# Tuning an antibody against an HxlR-type protein

The target, an HTH hxlR-type domain-containing protein from Streptomycetaceae: MEVISGKWKVLVLWALRDQARRFGDLRRQVPGVSEKVLIQQLRELEADGIVLRETYDEAPLRVEYSLTEDGLALELALRPLGAWGRGRLPVQASDAS

The starting antibody Fv: VH: DVKLVESGGGLVKLGGSLKLSCAASGFDIGLARLSWVRQTPEKRLELVAVIHQGGDRTYYPDTVKGRFTISRDNAQNTLYLQMSSLKSEDTALYYCARTVHKPGQVIEYWGQGTTLTVSS VL: DVVMTQTPLSLPVSLGDQASISCRSSQSVVDDLGENKLHWYLQKPGQSPKLLIYKASNRASGVPDRFSGSGSGTDFTLKISRVEAEDLGVYFCSQVLTPLVTFGGGTKLEIK

Predicted structure:
Amino acid sequence: MEVISGKWKVLVLWALRDQARRFGDLRRQVPGVSEKVLIQQLRELEADGIVLRETYDEAPLRVEYSLTEDGLALELALRPLGAWGRGRLPVQASDAS
Amino acid sequence: DVKLVESGGGLVKLGGSLKLSCAASGFDIGLARLSWVRQTPEKRLELVAVIHQGGDRTYYPDTVKGRFTISRDNAQNTLYLQMSSLKSEDTALYYCARTVHKPGQVIEYWGQGTTLTVSS
Amino acid sequence: DVVMTQTPLSLPVSLGDQASISCRSSQSVVDDLGENKLHWYLQKPGQSPKLLIYKASNRASGVPDRFSGSGSGTDFTLKISRVEAEDLGVYFCSQVLTPLVTFGGGTKLEIK
Repeated sequence: MEVISGKWKVLVLWALRDQARRFGDLRRQVPGVSEKVLIQQLRELEADGIVLRETYDEAPLRVEYSLTEDGLALELALRPLGAWGRGRLPVQASDAS
Repeated sequence: DVKLVESGGGLVKLGGSLKLSCAASGFDIGLARLSWVRQTPEKRLELVAVIHQGGDRTYYPDTVKGRFTISRDNAQNTLYLQMSSLKSEDTALYYCARTVHKPGQVIEYWGQGTTLTVSS
Repeated sequence: DVVMTQTPLSLPVSLGDQASISCRSSQSVVDDLGENKLHWYLQKPGQSPKLLIYKASNRASGVPDRFSGSGSGTDFTLKISRVEAEDLGVYFCSQVLTPLVTFGGGTKLEIK
């Protein structure tokens, strides 16, 4: 995982773990991300089959993002790793992890 | 192996209610995108309910909205379709179906179907 | 709702003939990655539908190369280069751009 792009993707997976979200709501759930970076991360996750972008036939047009079945499985697999990284491991501390 | 087995179809009077069941095996229905697709006597296919992968978000076409409810019991690995205010147009073979994201949100798994007949 | 219109509704053929089926959508079914969210299914008598072509032009596993799909946006075609008896049944196109998937009305391929 690239340090910066991996960080944003993990946060996006977390934000989508239990519900679909519109872009604006998703951006609020990923503090510090710029609009440009979030758009690029979502495009990459979509291309990788992790995020699903769906369009609802409404007026005005409604677009939502959600995890695919693979994305849900990936998020579940990453939870133990996220807990280690966020919990400031007793054996090793790093500002990069 | 993925397997979907529908049950609960039958003959129901106009305005009546019926609940269909779909026993699933070979996958976790809580993480799956599942739907009910009906085939009319004229062989037309209509998706009448979908439940989102990983959650309880549901969608219905206007033809059944307010009358049909899709739900699932993850502990029993079973999908349901509760139908009410049944009309003659609801007469169809009802398939339980699973959508897979690879290769592209295809409905890849279908059950054998269970028949609903709505009589006057 | 995205309306899918198939033509013809009935397509009588002789074995060995080429067959061509048209599917049109009421709006573009292209996603933001440029992919056509359009699939084809074959339903043989007494069976559930089976995936034949996904994303307009990709054959599903085990589908013979005599089947080909083409088109983009709103206008799609399924071709069978040499019809065999096992190809008989009802063909459906389907869009999956929206969560409320919709199907074409079906095309019955039958022997003249």

The site spanned target helices carrying Glu46, Glu69 and Leu72, and strands carrying Arg53, Glu54 and Tyr56. Numbering runs sequentially along each chain rather than by an antibody scheme. Every structure and change in binding was computed, not measured.

## Variant 1

Heavy-chain p.Arg57Gly and p.Arg98Gln replaced arginines salt-bridged to target Glu64 and Glu69, respectively. Heavy-chain p.Tyr59His and light-chain p.Pro99Leu changed residues lying against target Tyr56. Together, they seemed to leave predicted affinity about intact.

Both bridges vanished, but the histidine kept the tyrosine's contacts and the leucine formed a backbone hydrogen bond with target Thr55. Gains may have offset losses. The starting design remained the current lead.

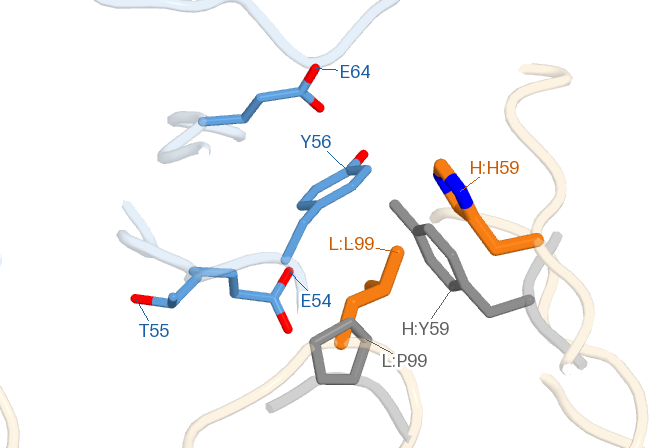
Light-chain p.Pro99Leu and heavy-chain p.Tyr59His, with old side chains gray, new ones orange, and target Glu54, Thr55, Tyr56 and Glu64 blue. In every panel, a dashed line is a polar contact in that particular model; the text follows the consensus of the predictions, so the two can differ.

## Variant 2

Heavy-chain p.Arg33Gly replaced an arginine paired with target Glu54, heavy-chain p.Gly54Phe a glycine grazing target Leu72, and light-chain p.Leu33Met a leucine against target Glu46 and Ala47. Introducing them was predicted to lower binding.

The antibody shifted, with the phenylalanine against target Arg17, Asp18, Leu67 and Leu72, and the methionine against target Arg43 and Arg53. That packing perhaps could not repay the lost salt bridge.

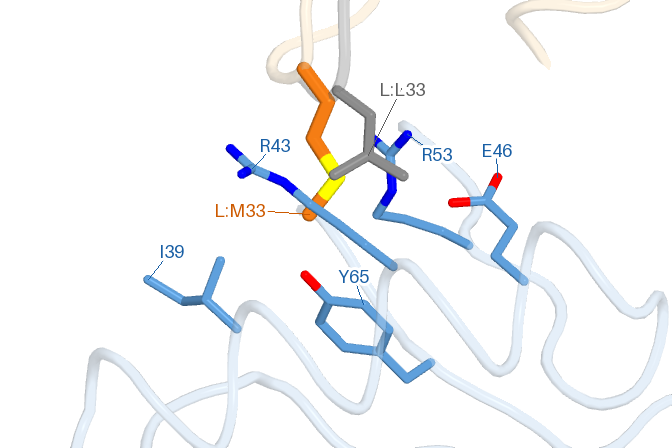
Light-chain p.Leu33Met near target Arg43, Glu46 and Arg53, with the old binder overlaid on the new pose.

## Variant 3

Heavy-chain p.Gly55Asp changed a residue with no stable contact, while light-chain p.Leu33Tyr replaced the leucine on target Glu46 and Ala47. The verdict from prediction: the pair seemed to matter little for binding.

The tyrosine hydrogen-bonded to target Glu46, and the aspartate skimmed the target's Asp18–Ala20 loop. An exposed hydrogen bond competes with water, which may have limited its value. Neither substitution was kept here.

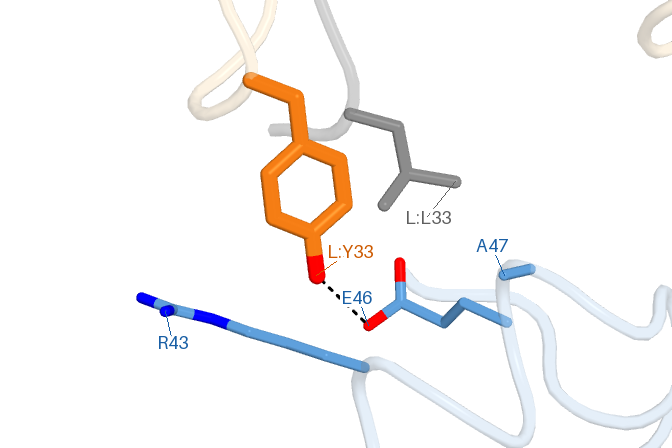
Light-chain p.Leu33Tyr beside target Arg43, Glu46 and Ala47.

## Variant 4

Heavy-chain p.Leu31Ser and p.Tyr59Lys replaced residues resting on target Leu72 and Tyr56, respectively, and light-chain p.Leu33Phe changed the leucine on target Glu46. The computed guess was that they weakened binding.

The phenylalanine reached target Arg43, Glu46 and Arg53, but the serine and lysine hardly met their partners. Lost hydrophobic packing was a plausible cause.

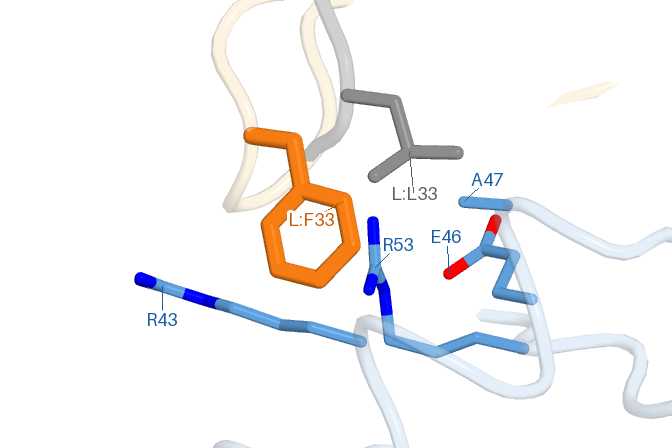
Light-chain p.Leu33Phe among target Arg43, Glu46, Ala47 and Arg53.

## Variant 5

Heavy-chain p.His52Val replaced a histidine brushing target Glu54 and Ser66. Light-chain p.Asp32Glu lengthened an acid paired with target Arg53, and light-chain p.Leu33Phe again replaced the leucine on target Glu46. The set seemed to diminish modelled affinity.

The salt bridge survived, the phenylalanine met target Arg43 and Glu46, and the valine made no lasting contact. These modest differences did not clearly explain the decline.

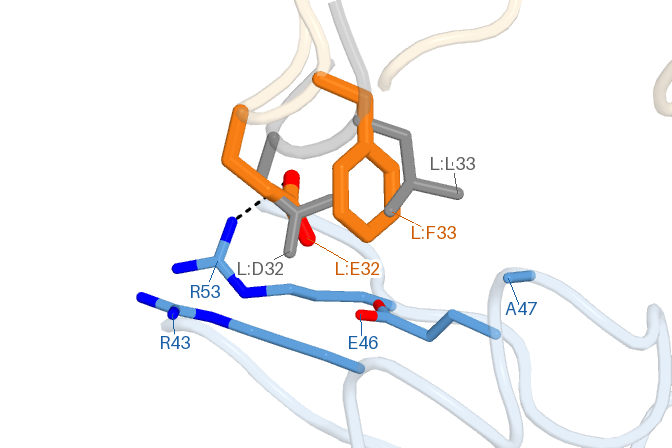
Light-chain p.Asp32Glu and p.Leu33Phe near target Arg43, Glu46 and Arg53.

## Variant 6

Heavy-chain p.Gly30Arg and p.Thr99Ile changed residues without stable contacts, and heavy-chain p.Tyr59Leu replaced a tyrosine hydrogen-bonded to target Tyr56. Light-chain p.Leu33Tyr returned beside target Glu46. Introducing all four was predicted to raise binding, and this became the current lead.

The new leucine still packed against target Tyr56, the tyrosine hydrogen-bonded to target Glu46, and the arginine grazed target Leu76. The isoleucine stayed out of contact. Nonpolar packing apparently sufficed at heavy-chain position 59, though no single substitution could be credited.

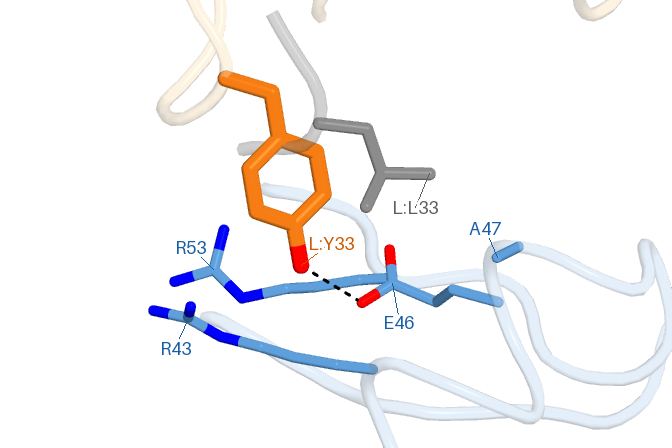
Light-chain p.Leu33Tyr with target Arg43, Glu46, Ala47 and Arg53.

## Variant 7

Heavy-chain p.Arg57Glu reversed a charge paired with target Glu64, and heavy-chain p.His101Tyr enlarged a ring against target Gly49 and Thr68. The verdict from modelling: they seemed to hurt binding badly.

No reliable pose emerged. Repulsion from target Glu64 or an oversized ring could have contributed.

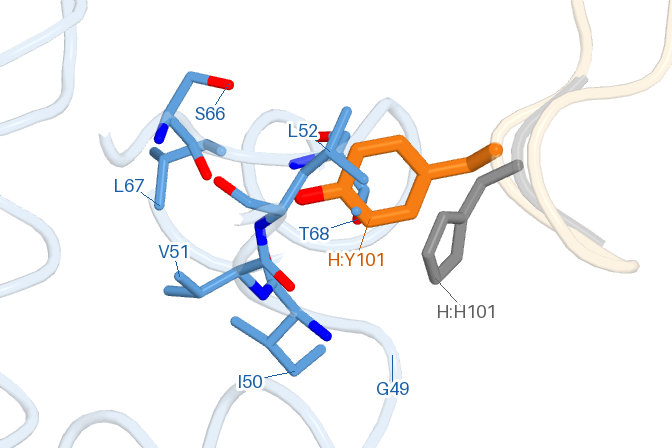
Heavy-chain p.His101Tyr overlaid on the earlier pose, near target Gly49, Leu52 and Thr68.

## Variant 8

Heavy-chain p.Ala32Lys and p.Gly55Ala and light-chain p.Leu97Ala changed residues just reaching target Glu69, Asp18 and Thr55, respectively. Light-chain p.Asp32Tyr replaced the acid paired with target Arg53. The expectation was that they weakened binding.

The tyrosine hydrogen-bonded to target Arg43 but could not supply a salt bridge, and heavy-chain Arg98 lost its bridge to target Glu69. Poorer charge pairing may have been responsible.

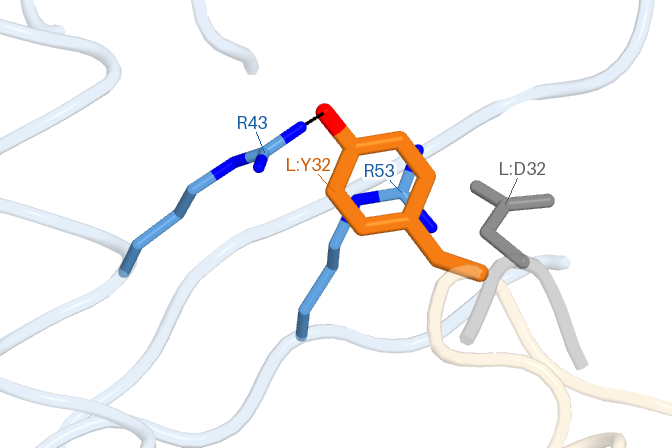
Light-chain p.Asp32Tyr beside target Arg43 and Arg53.

## Variant 9

Heavy-chain p.Leu31Gln and p.Arg33Gln replaced the leucine on target Leu72 and the arginine bridged to target Glu54. They seemed to diminish predicted affinity sharply.

The antibody could not be placed with confidence. Glutamine is neither hydrophobic nor charged, so it probably suited neither role.

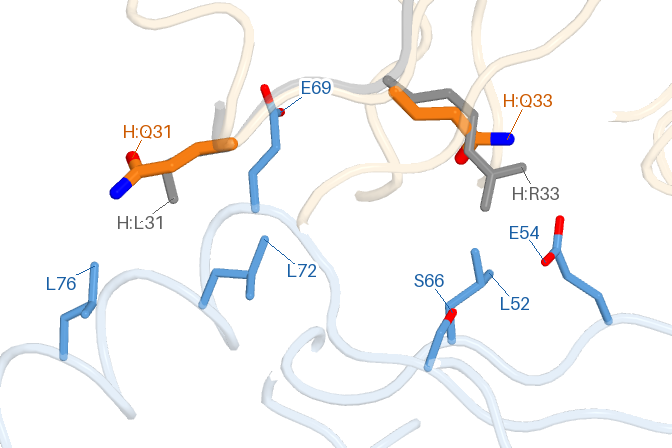
Heavy-chain p.Leu31Gln and p.Arg33Gln with target Glu54, Leu72 and Leu76.

## Variant 10

Heavy-chain p.Arg30Trp replaced an arginine grazing target Leu76, and heavy-chain p.Arg98His one bridged to target Glu69. Introducing them was expected to lower binding.

The tryptophan found no steady partner, and the histidine offered target Glu69 only a hydrogen bond. Shedding positive charge near an acidic surface may have hurt, although variant 1 lost the same bridge without net cost.

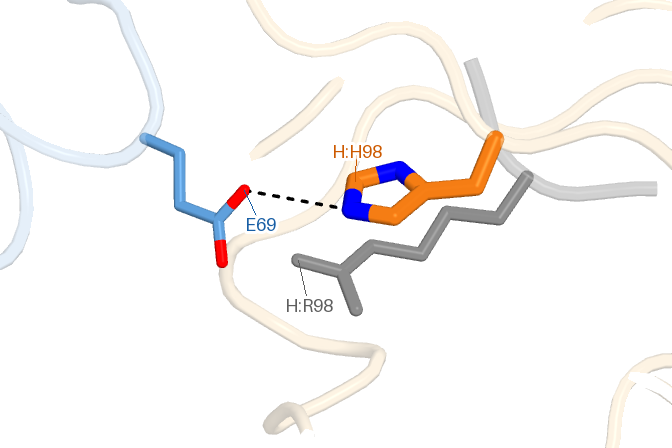
Heavy-chain p.Arg98His beside target Glu69.

## Variant 11

Heavy-chain p.Leu59Tyr restored the original residue against target Tyr56, while heavy-chain p.His101Tyr replaced the histidine on target Gly49 and Thr68. The computed verdict: they seemed to hurt binding severely.

The first tyrosine regained its hydrogen bond and the second added packing against target Leu52, so contacts did not explain the drop. Suspicion fell on p.His101Tyr, shared with variant 7 but never tested alone.

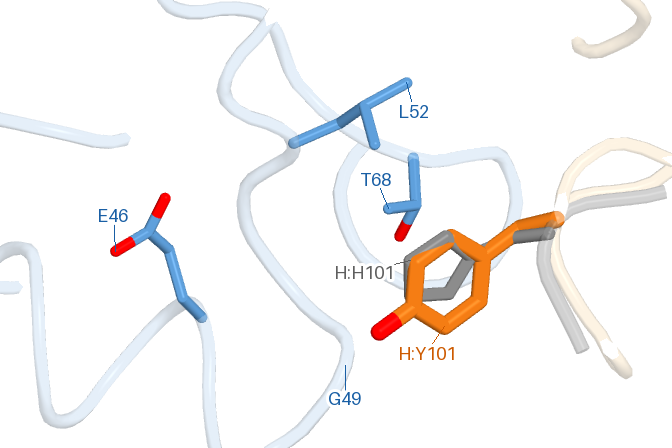
Heavy-chain p.His101Tyr among target Glu46, Gly49, Leu52 and Thr68.

## Variant 12

Heavy-chain p.Gly54Lys and p.Gly55Asn replaced glycines skimming target Asp18. Light-chain p.Leu97Ser and p.Pro99Ser replaced a leucine brushing target Thr55 and a proline against target Tyr56. The prediction was that they greatly weakened binding.

The lysine met target Asp18 and Leu72 but approached target Arg79, while the asparagine stayed peripheral. Light-chain Ser97 lost contact, and light-chain Ser99 hydrogen-bonded to target Glu54. Charge repulsion or altered loop shapes may have outweighed that bond.

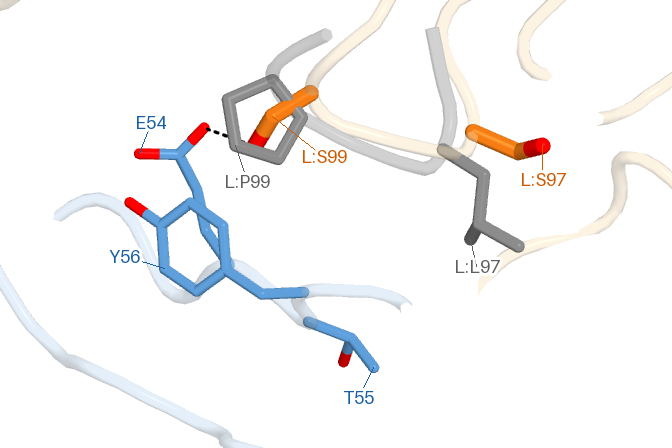
Light-chain p.Pro99Ser and p.Leu97Ser near target Glu54, Thr55 and Tyr56.

## Variant 13

Heavy-chain p.Arg30Asn, p.Leu31Gln, p.Arg33Gly and p.Leu59Phe changed residues that met target Leu76 (faintly), Leu72, Glu54 and Tyr56, respectively. They seemed to diminish computed affinity steeply.

No trustworthy pose was found. As in variant 9, heavy-chain Leu31 and Arg33 were both gone, suggesting that one or both anchored the interface.

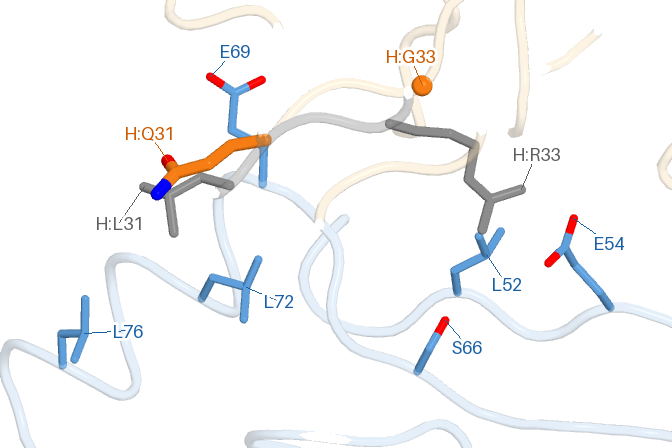
Heavy-chain p.Leu31Gln and p.Arg33Gly with target Glu54, Leu72 and Leu76.

## Variant 14

Heavy-chain p.His52Leu, p.Gly55Asp and p.Val100Tyr replaced a histidine against target Tyr56, a glycine grazing target Asp18 and a valine without stable contacts. Introducing them was predicted to raise binding, and all three entered the current lead.

The leucine preserved the packing and the aspartate stayed peripheral. The tyrosine lay against target Glu69 and hydrogen-bonded to target Asp70, while heavy-chain His101 bonded to the backbone of target Gly49. A hydroxyl reaching this acidic patch plausibly helped, though its effect was not isolated.

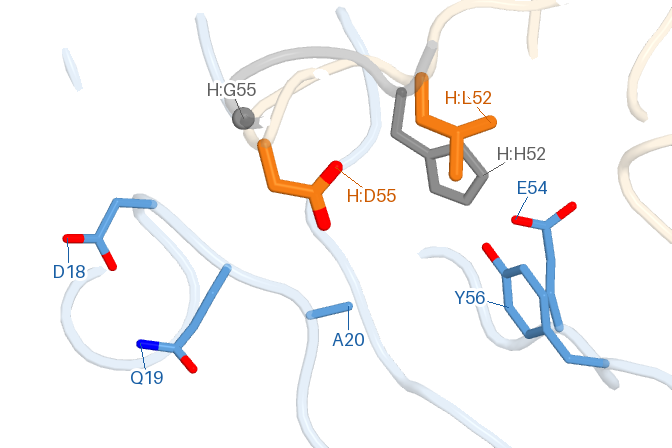
Heavy-chain p.His52Leu and p.Gly55Asp near target Asp18, Gln19, Ala20 and Tyr56.

## Variant 15

Heavy-chain p.Ala32Asp replaced an alanine brushing target Glu69, heavy-chain p.Tyr100Ala the tyrosine bonded to target Asp70, and light-chain p.Pro99Ile the proline on target Glu54 and Tyr56. The modelled verdict: they seemed to hurt binding greatly.

The pose was too uncertain to read. Removing the tyrosine while adding an acid beside an acidic patch offered a likely explanation.

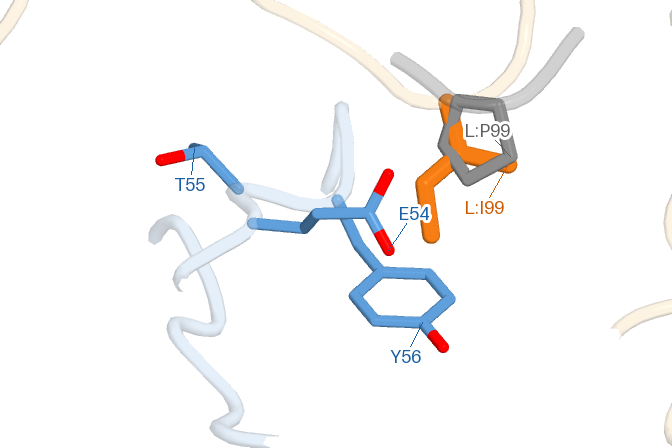
Light-chain p.Pro99Ile with target Glu54, Thr55 and Tyr56.

## Variant 16

Heavy-chain p.Ile29Phe and p.Glu108Trp replaced residues with no lasting target contact. The computed guess was that they strengthened binding, making this the current lead.

Neither aromatic engaged the target. However, heavy-chain Tyr100, His101 and Pro103 gained packing against target Asp70, Leu52 and Ala47, respectively, while the histidine lost hydrogen bonds. The substitutions may have acted indirectly, by reshaping loops or removing negative charge.

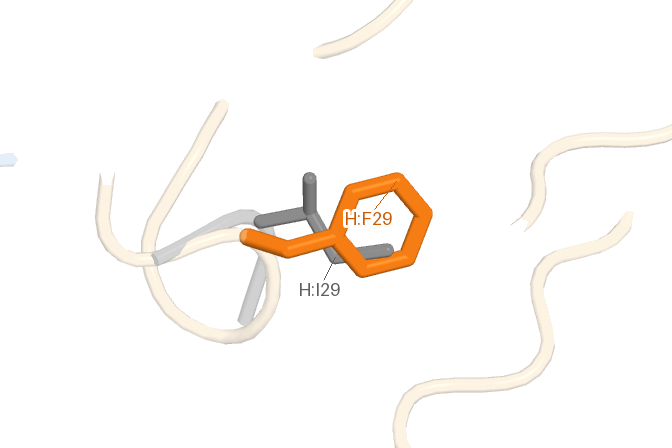
Heavy-chain p.Ile29Phe, with no target residue near enough to draw.

## The resulting design

Variant 16 was the best overall, with predicted binding far better than at the start: VH: DVKLVESGGGLVKLGGSLKLSCAASGFDFRLARLSWVRQTPEKRLELVAVILQGDDRTLYPDTVKGRFTISRDNAQNTLYLQMSSLKSEDTALYYCARIYHKPGQVIWYWGQGTTLTVSS VL: DVVMTQTPLSLPVSLGDQASISCRSSQSVVDDYGENKLHWYLQKPGQSPKLLIYKASNRASGVPDRFSGSGSGTDFTLKISRVEAEDLGVYFCSQVLTPLVTFGGGTKLEIK

It carried heavy-chain p.Ile29Phe, p.Gly30Arg, p.His52Leu, p.Gly55Asp, p.Tyr59Leu, p.Thr99Ile, p.Val100Tyr and p.Glu108Trp, plus light-chain p.Leu33Tyr.

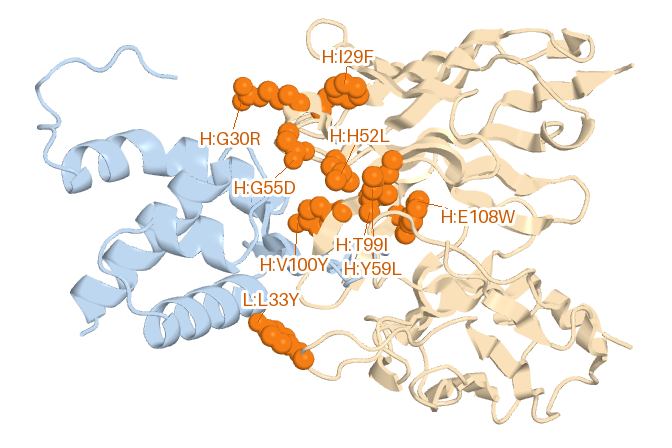
The final complex, with the target pale blue, the binder pale orange and side chains that differ from the start as orange spheres.

## What this target wanted

The predictions favored complementary charges: heavy-chain Arg33, Arg57 and Arg98 facing target Glu54, Glu64 and Glu69, and light-chain Asp31 and Asp32 facing target Arg53. They also favored nonpolar packing, with heavy-chain Leu31 on target Leu72, and heavy-chain Leu52 and Leu59 and light-chain Pro99 around target Tyr56. Tyrosines at heavy-chain 100 and light-chain 33 supplied both packing and hydrogen bonds to target Asp70 and Glu46. Aromatics at heavy-chain 29 and 108 appeared useful outside the contact surface.

Because substitutions always came in groups, the warnings were tentative. The predictions argued against making heavy-chain Leu31 polar, removing heavy-chain Arg33, enlarging heavy-chain Gly54, putting a charge at heavy-chain Ala32, or exchanging heavy-chain His101 for tyrosine.